# Mutating a nanobody against a Paenibacillus AMP-binding protein

The nanobody covers a largely helical surface of an AMP-binding protein from Paenibacillus. Leucine, isoleucine and aromatic side chains form hydrophobic patches there, bordered by charged residues and loops.

Target sequence: MMLCETDLFYEGEKSQLLEVFNTTEASYSQETTIYQLFEEQVERTPDHIAVISGTEQVTYRELNARANRLARKLRKLGVTADNRVGLLAERSVEMIAGILGILKAGGAYVPIDPSYPQERITYMLDDSGSQWLVGNGHLLEKTAFAGQKLELREATV

Starting nanobody: EVQLVESGGGLVQPGGSLRLSCAASGRTSSLDISGWFRQAPGQEREFVALILLLINITDYSDSAKGRFTISRDNAKNTVYLQMNSLKPEDTGVYFCAAKSLAPGGKTYWGQGTQVTVSS

This is the structural model for those sequences.
């Protein structure tokens, strides 16, 4: 009998993956599924390239390390289970590490498109109940936000 | 709004190959996950493959593993399904899906493309 660990996890994950596509709302199980798939991939292929952004390439191992560093900093700032954390970043390795770090800290990420007008960005942050904002420094500087700000580049290196 | 358009379906002999494409247009920067599903006559739509768009992690149904490969081209906003060693039981309408995983994210579905594996 050949039963492998991945078969057991994949059975449960495949059931949740179908639900992800059948619902119109994000849920805790969707976010849990994402970081579980990521951590399983890190275990299987730590040295494979996970993300390519411009001339930067990072492995699954390195991406995981960056996400863990961000997660620790977020927990020090008070992020706990199901807290909402805004993410205002240009598409990059840092943004992906940001998503994973927020999830690893136990929070729920709220992605904000940096191309939106500042008034809309502020509205989305207020409407989501976000108390922390993570992002690129130049985007954070111009965004009105009453909560705590954390620059991605500083937090993930 | 996001629109998904599948292409690349057709009639193929058993053992043959097809490459499906799912071109996304509109506000595609919000999409986090994409996948392929299929529906044979008289059956429910079933999962085939997925890809996490930001970190290029893939997963497959048991029937697809080893034969199908999902991939993406970010510059073209297109997700592909390379289907090799096709079998008659792979026959059905193949649907592309994509969604944002943010709160309130909507799932977008294509109209489907027919794949028929027959001698």
């Amino acid at each position: 009998m050949m039963l492998c660990e991945t078969d057991l996890f994949y059975e449960g994950e495949k059931s949740q993956l179908l639900e992800v596509f059948n619902t119109t709302e994000a849920s805790y199980s969707q976010e849990t599924t994402i970081y579980q798939l990521f951590e399983e991939q890190v275990e299987r292929t730590p040295d494979h390239i996970a993300v390519i952004s411009g001339t930067e390439q990072v492995t699954y191992r390195e991406l995981n390390a960056r996400a863990n560093r961000l997660a620790r900093k977020l927990r020090k700032l008070g992020v706990t289970a199901d807290n909402r954390v805004g993410l205002l970043a240009e598409r990059s390795v840092e943004m992906i590490a940001g998503i994973l770090g927020i999830l690893k800290a136990g929070g729920a990420y709220v992605p904000i498109d940096p191309s939106y007008p500042q008034e809309r960005i502020t509205y989305m942050l207020d409407d989501s109940g976000s108390q922390w904002l993570v992002g690129n420094g130049h985007l954070l500087e111009k965004t009105a936000f009453a909560g705590q700000k954390l620059e991605l580049r500083e937090a993930t290196v | 709004e996001v629109q998904l358009v599948e292409s690349g379906g057709g009639l193929v002999q058993p053992g043959g190959s097809l490459r499906l494409s799912c071109a996304a247009s509109g506000r595609t920067s919000s999409l986090d996950i994409s996948g392929w599903f299929r529906q044979a006559p008289g059956q429910e739509r079933e999962f085939v493959a997925l890809i996490l768009l930001l970190i290029n992690i893939t997963d497959y149904s048991d029937s697809a593993k080893g034969r199908f490969t999902i991939s993406r081209d970010n510059a073209k906003n297109t997700v592909y399904l390379q289907m090799n060693s096709l079998k008659p039981e792979d026959t059905g309408v193949y649907f592309c899906a994509a969604k944002s995983l943010a709160p309130g994210g909507k799932t977008y579905w294509g109209q489907g493309t027919q794949v028929t594996v027959s001698s």

Every structure and outcome here reflects a computational prediction of the interface, with nothing measured in a lab. Numbering is sequential along each chain, not an antibody scheme, and residues belong to the binder unless marked as the target's.

Initially, Ile33, Phe37, Ala97, Lys99, Thr107 and Trp109 gather around target Phe21. The CDR2 loop lies against target Leu37, Phe38, Tyr60 and Ile96, while CDR3 reaches target Pro111. Each design is made from the template, meaning the best design so far, and compared with it.

## Ile33Ala and Asp59Gln

Mutating isoleucine 33 to alanine and aspartate 59 to glutamine is likely neutral for binding. In CDR1, Ala33 gives up the contact with target Phe21. In CDR2, Gln59 removes a negative charge near target Glu13 and rests on target Leu37. Loss and gain may cancel, though the pose also shifts. The template stays.

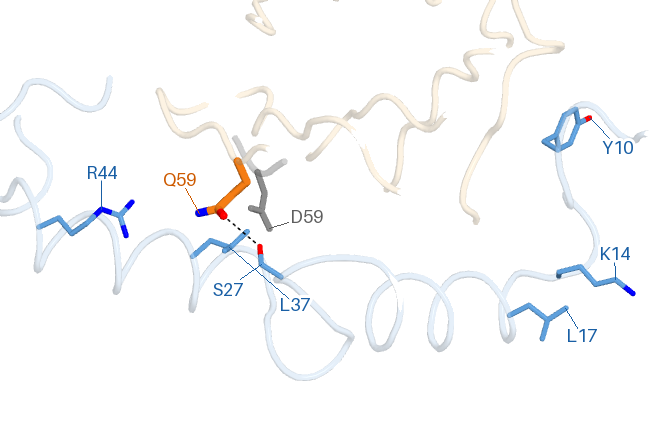
Aspartate 59 (gray) to glutamine (orange), with target Lys14, Leu17 and Leu37 in blue. Only one of the repeated predictions is pictured each time, with dashes for its possible hydrogen bonds; some don't hold up in repeat predictions, and the text doesn't count them.

## Ile55Phe and Ile57Ser

With isoleucine 55 to phenylalanine and isoleucine 57 to serine, binding is expected to decrease. In the template, Ile55 touches target Ile96, and Ile57 covers target Leu37, Phe38, Gln41 and Tyr60. The variant cannot be placed reliably. A rigid ring may fit poorly, or serine may leave hydrophobic surface uncovered.

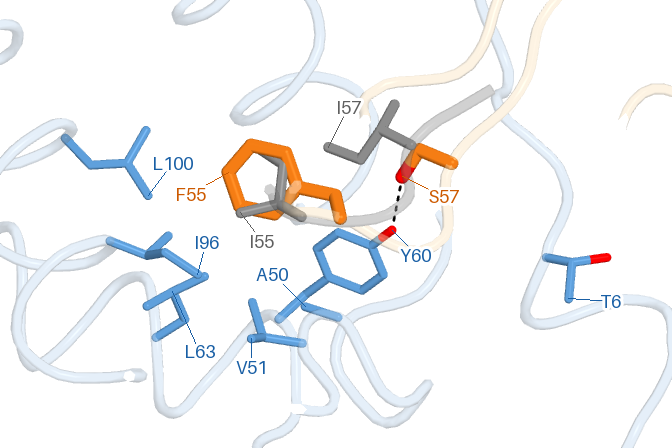
Isoleucine 55 to phenylalanine and isoleucine 57 to serine, with target Tyr60, Leu63 and Ile96.

## Leu50Glu

Predicted binding goes down with leucine 50 to glutamate. This CDR2 leucine sits against target Leu17, and the mutant has no dependable pose. Burying a carboxylate against a hydrocarbon side chain is probably costly.

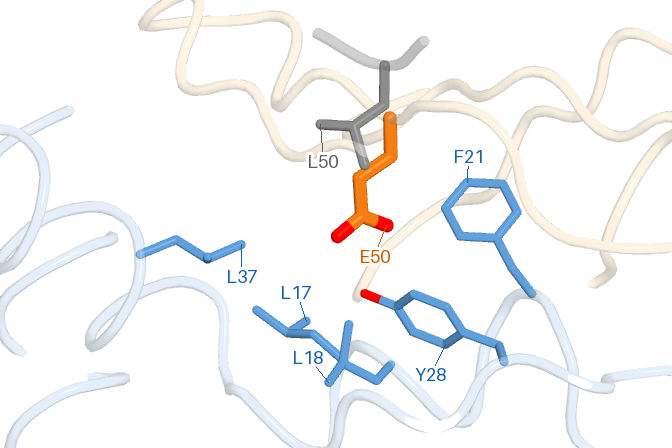
Leucine 50 to glutamate, with target Leu17, Phe21 and Leu37.

## Ile33Leu and Leu52Arg

Changing isoleucine 33 to leucine and leucine 52 to arginine is likely very detrimental to binding. Beforehand, Ile33 contacts target Phe21 and Leu52 in CDR2 grazes target Ile34. The new arrangement is uncertain. Arginine's size and charge may suit this nonpolar area badly, but either mutation could be responsible.

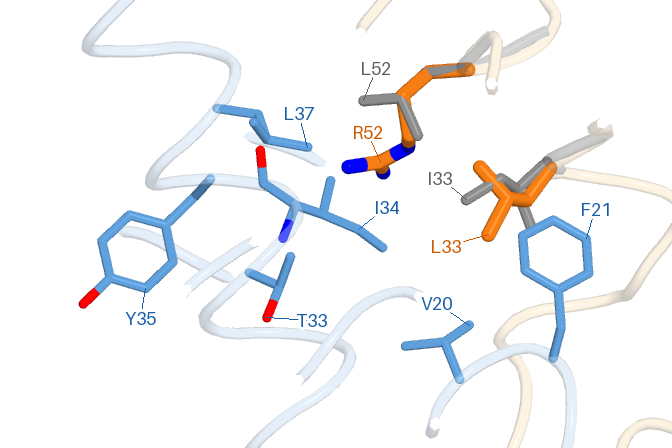
Leucine 52 to arginine and isoleucine 33 to leucine, overlaid on the earlier pose, with target Phe21 and Ile34.

## Ile55Met

On mutating isoleucine 55 to methionine, binding is expected to increase. Met55 keeps the contact with target Ile96 and its backbone hydrogen bond to target Tyr60, and adds target Phe38, Leu63 and Leu100. The longer, unbranched chain appears to reach further into this hydrophobic pocket, although Leu54 leaves target Met95. This design becomes the template.

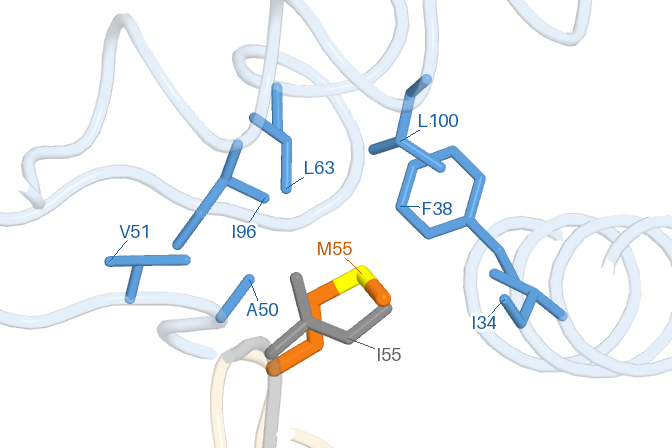
Isoleucine 55 to methionine, with target Phe38, Leu63, Ile96 and Leu100.

## Leu52Tyr and Lys99Thr

With leucine 52 to tyrosine and lysine 99 to threonine, predicted binding falls sharply. In this template, Leu52 meets target Leu37. Lys99 in CDR3 lies along target Val20 and Phe21, hydrogen bonding to target Gln30 and the backbone of target Val20 and Thr23. No reliable pose emerges. Threonine is probably too short for that network, and tyrosine may crowd its site.

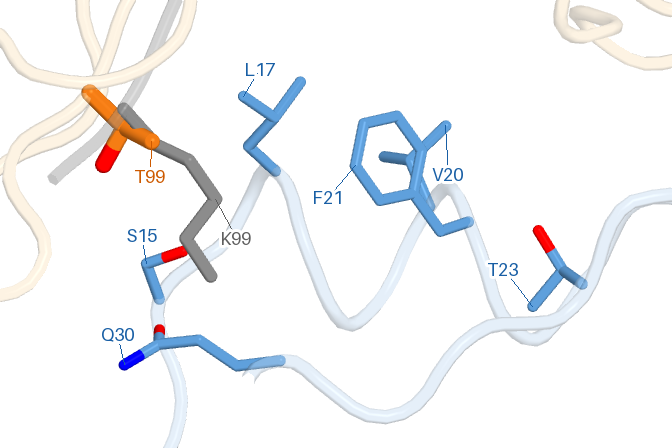
Lysine 99 to threonine, with target Val20, Phe21, Thr23 and Gln30.

## Leu50Tyr and Ala97Gly

Mutating leucine 50 to tyrosine and alanine 97 to glycine is likely detrimental to binding. Tyr50 keeps target Leu17 and reaches target Leu37, which Ile57 loses. Met55 loses target Leu63 and its bond to target Tyr60. In CDR3, Gly97 lacks the methyl group that rested on target Phe21. Either disturbance could matter.

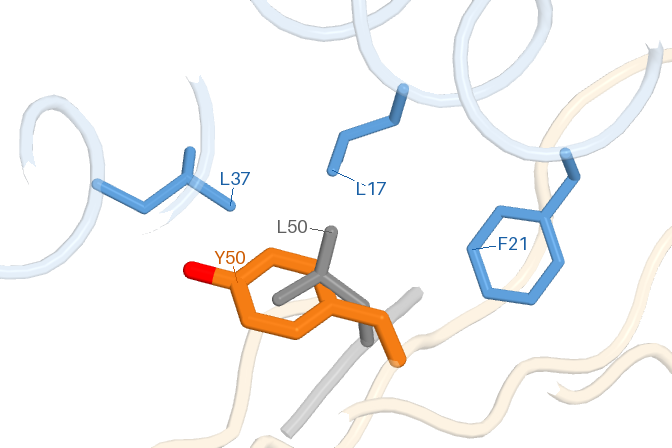
Leucine 50 to tyrosine, with target Leu17, Phe21 and Leu37.

## Asp59His and Pro103Val

With aspartate 59 to histidine and proline 103 to valine, binding is expected to increase. His59 retains target Leu37 and hydrogen bonds to target Glu13, an unfavorable partner for aspartate. In CDR3, proline only brushed the target. Val103 contacts target Val110 and Met124 and forms a backbone hydrogen bond with target Pro111, perhaps helped by the amide hydrogen that proline lacks. Either mutation may contribute, and both enter the template.

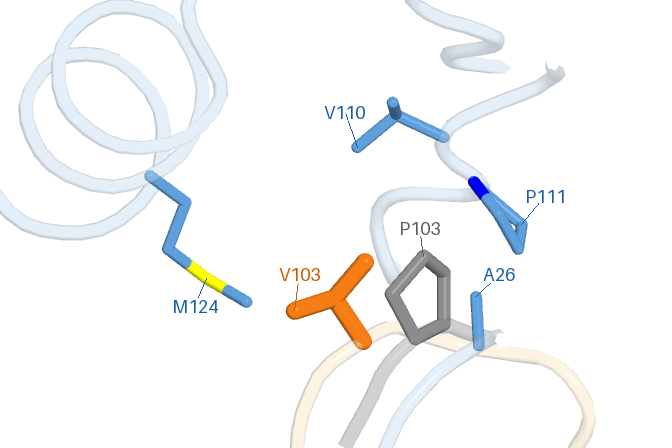
Proline 103 to valine, the old binder overlaid on the new pose, with target Val110, Pro111 and Met124.

## Ala102Ser and Val103Asp

Predicted binding stays about level with alanine 102 to serine and valine 103 to aspartate. Position 102 remains in light contact. Asp103 loses valine's interactions and approaches the like charge of target Asp113, while His59 gains target Phe9. The contacts do not explain why this costs so little. The template is unchanged.

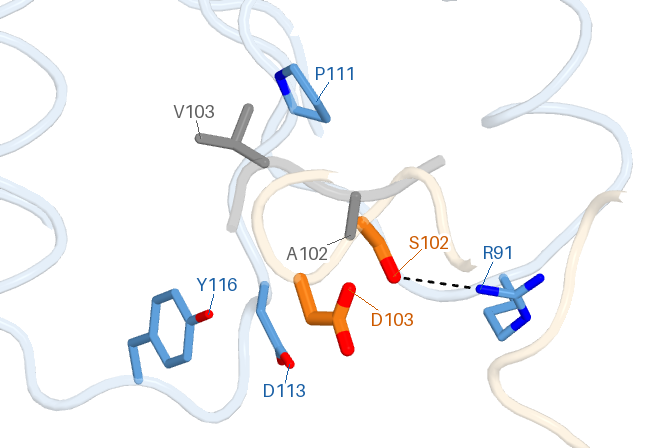
Valine 103 to aspartate and alanine 102 to serine, the old binder overlaid on the new pose, with target Pro111 and Asp113.

## Leu52Phe and Ala102Ile

Changing leucine 52 to phenylalanine and alanine 102 to isoleucine is likely very detrimental to binding. Glancing contacts become firmer: Phe52 meets target Ile34 and Leu37, and Ile102 meets target Asp113. Asn56 gains a backbone bond with target Ala50 as Met55 loses its bond to target Tyr60. The added bulk may strain the loops or shield a charged group from water.

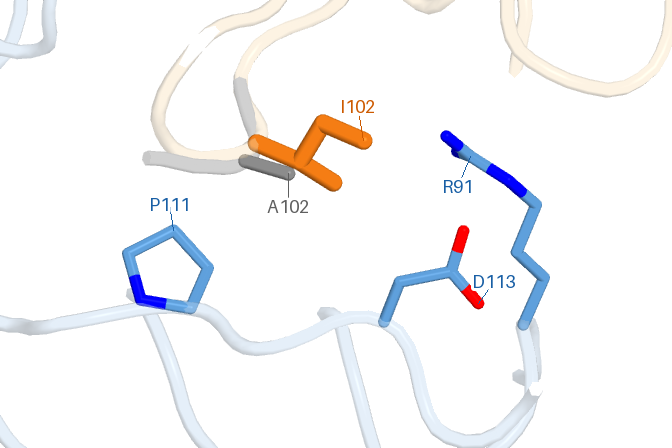
Alanine 102 to isoleucine, with target Arg91, Pro111 and Asp113.

## His59Tyr

On mutating histidine 59 to tyrosine, binding is expected to decrease. Tyrosine preserves the hydrogen bond to target Glu13 and the contact with target Leu37, and adds packing against target Glu13 and Leu17. These contacts leave the decline unexplained.

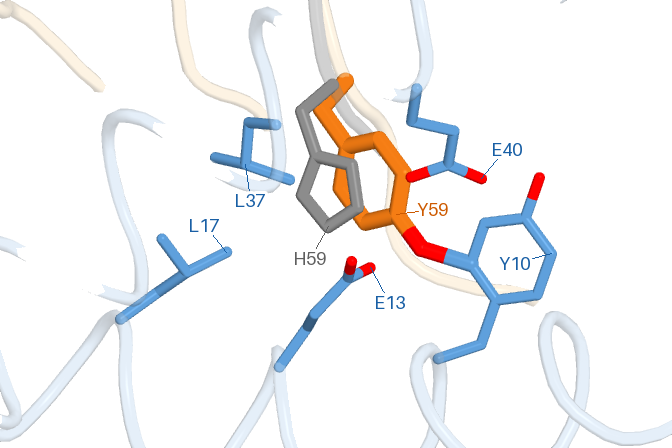
Histidine 59 to tyrosine, with target Glu13, Leu17 and Leu37.

## Leu54Trp and Lys99Leu

With leucine 54 to tryptophan and lysine 99 to leucine, modelled binding goes down. Trp54 extends from target Ile96 to target Ile99 and Leu100, while Met55 loses its bond to target Tyr60. Leu99 lies against target Val20 and Phe21 but cannot reproduce lysine's hydrogen bonds to target Thr23 and Gln30. The lost bonds may outweigh the extra packing.

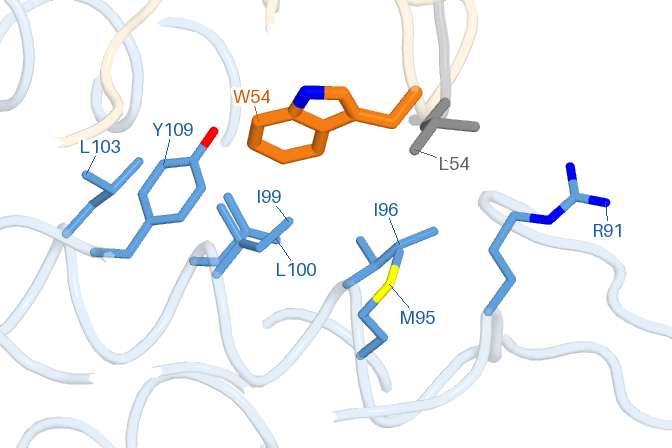
Leucine 54 to tryptophan, with target Ile96, Ile99 and Leu100.

## Ala102Ser and Val103Gly

Mutating alanine 102 to serine and valine 103 to glycine is likely neutral for binding. Both new residues merely skim the target around its Pro111, and valine's packing and backbone bond disappear. Those interactions therefore seem dispensable. The template stays.

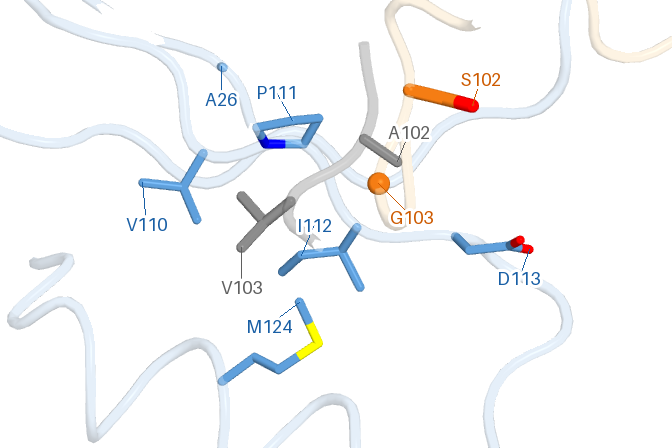
Valine 103 to glycine and alanine 102 to serine, with target Val110, Pro111 and Met124.

## Ile57Met and Val103Ala

With isoleucine 57 to methionine and valine 103 to alanine, binding is expected to increase. Met57 keeps target Phe38, Gln41 and Tyr60 and adds target Leu37. Ala103 moves to target Arg84 and Ala108, bonding to the backbone of target Tyr109 instead of target Pro111.

Elsewhere, Arg45 gains target Leu18, Leu54 gains target Ile99, and Asn56 pairs backbones with target Ala50, while Met55 loses its bond to target Tyr60. A flexible methionine and a small alanine may let both loops settle against target strands, though their effects cannot be separated. Both enter the template.

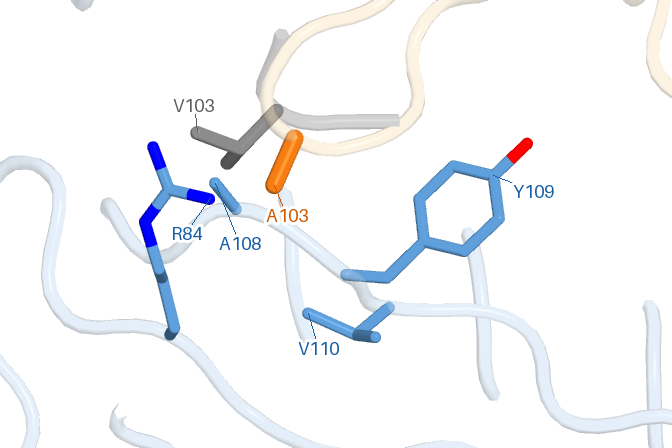
Valine 103 to alanine, the old binder overlaid on the new pose, with target Arg84, Ala108 and Tyr109.

## Leu50Val and Thr58Ser

Computed binding holds roughly steady with leucine 50 to valine and threonine 58 to serine. Val50 trades target Leu17 for target Phe21, plausibly an even hydrophobic exchange. Position 58 hardly reaches target Gln41 with either side chain, and His59 loses its packing against target Glu13. Neither mutation is kept.

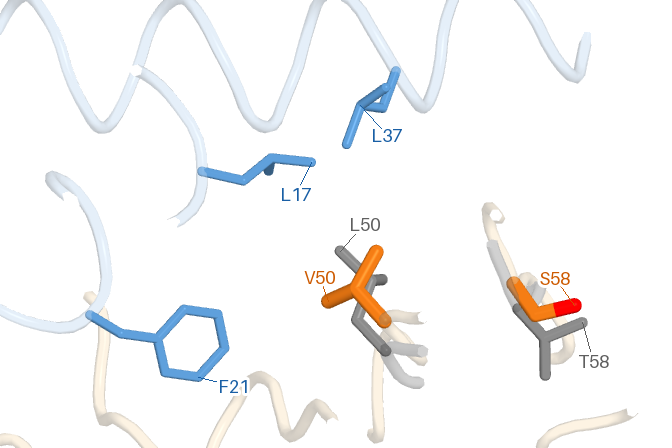
Leucine 50 to valine and threonine 58 to serine, with target Leu17, Phe21 and Leu37.

## Ser29Tyr and Leu101Phe

Changing serine 29 to tyrosine and leucine 101 to phenylalanine is likely very detrimental to binding. In CDR1, serine only grazed target Arg91, whereas Tyr29 bonds to the backbone of target Ala89 and touches target Asp113 and Pro114. Phe101 in CDR3 keeps target Ile34 and adds target Val20. However, Arg27 nears target Arg120, and Leu54 and His59 lose packing. The rings may push the binder into a poorer fit with charge repulsion.

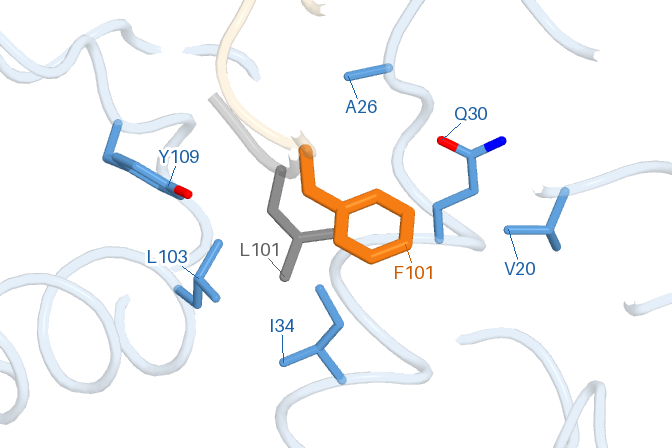
Leucine 101 to phenylalanine, with target Val20, Gln30 and Ile34.

## Leu50Tyr

With leucine 50 to tyrosine alone, binding is expected to decrease. Tyr50 again keeps target Leu17 and adds target Leu37, but His59 loses its packing against target Glu13 and Leu37, and Arg45 leaves target Leu18. The ring seems to displace its neighbors even with Ala97 intact.

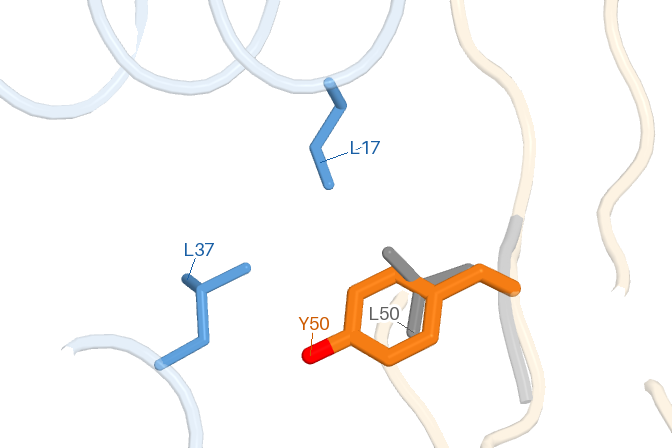
Leucine 50 to tyrosine, with target Leu17 and Leu37.

## What this target wants from a binder

The best design carries isoleucine 55 to methionine, isoleucine 57 to methionine, aspartate 59 to histidine and proline 103 to alanine. It is predicted to bind far better than the starting nanobody, with a confidently modelled interface.

Final nanobody: EVQLVESGGGLVQPGGSLRLSCAASGRTSSLDISGWFRQAPGQEREFVALILLLMNMTHYSDSAKGRFTISRDNAKNTVYLQMNSLKPEDTGVYFCAAKSLAAGGKTYWGQGTQVTVSS

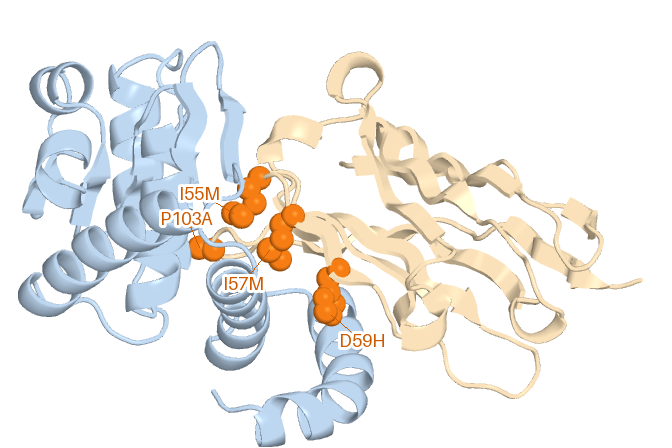
The final complex, with the target pale blue, the binder pale orange and the mutated side chains as orange spheres.

The predictions favor hydrophobic coverage of two patches. Ile33, Phe37, Phe47, Leu50, Ala97 and Trp109 cover target Leu17, Leu18 and Phe21. Leu54, Met55 and Met57 cover the patch around target Phe38, Tyr60, Leu63 and Ile96. Flexible aliphatic chains suit this second patch, most clearly at position 55, where methionine is tested alone.

Polar contacts border these patches. Histidine at 59 bonds to target Glu13 and is preferred over tyrosine. Lys99 and Thr107 bond to the target backbone, and Glu46 forms a salt bridge with target Lys14. Position 103 tolerates several small residues, with alanine pairing against a target strand in the best design.

The predictions favor leucine or valine at 50 over glutamate or tyrosine. They also argue against large replacements for Leu52 and against removing Lys99, although that evidence comes only from paired mutations. Every design that introduces phenylalanine, tyrosine or tryptophan is predicted to bind less well, often despite new local contacts, so added bulk needs weighing against what neighboring residues lose.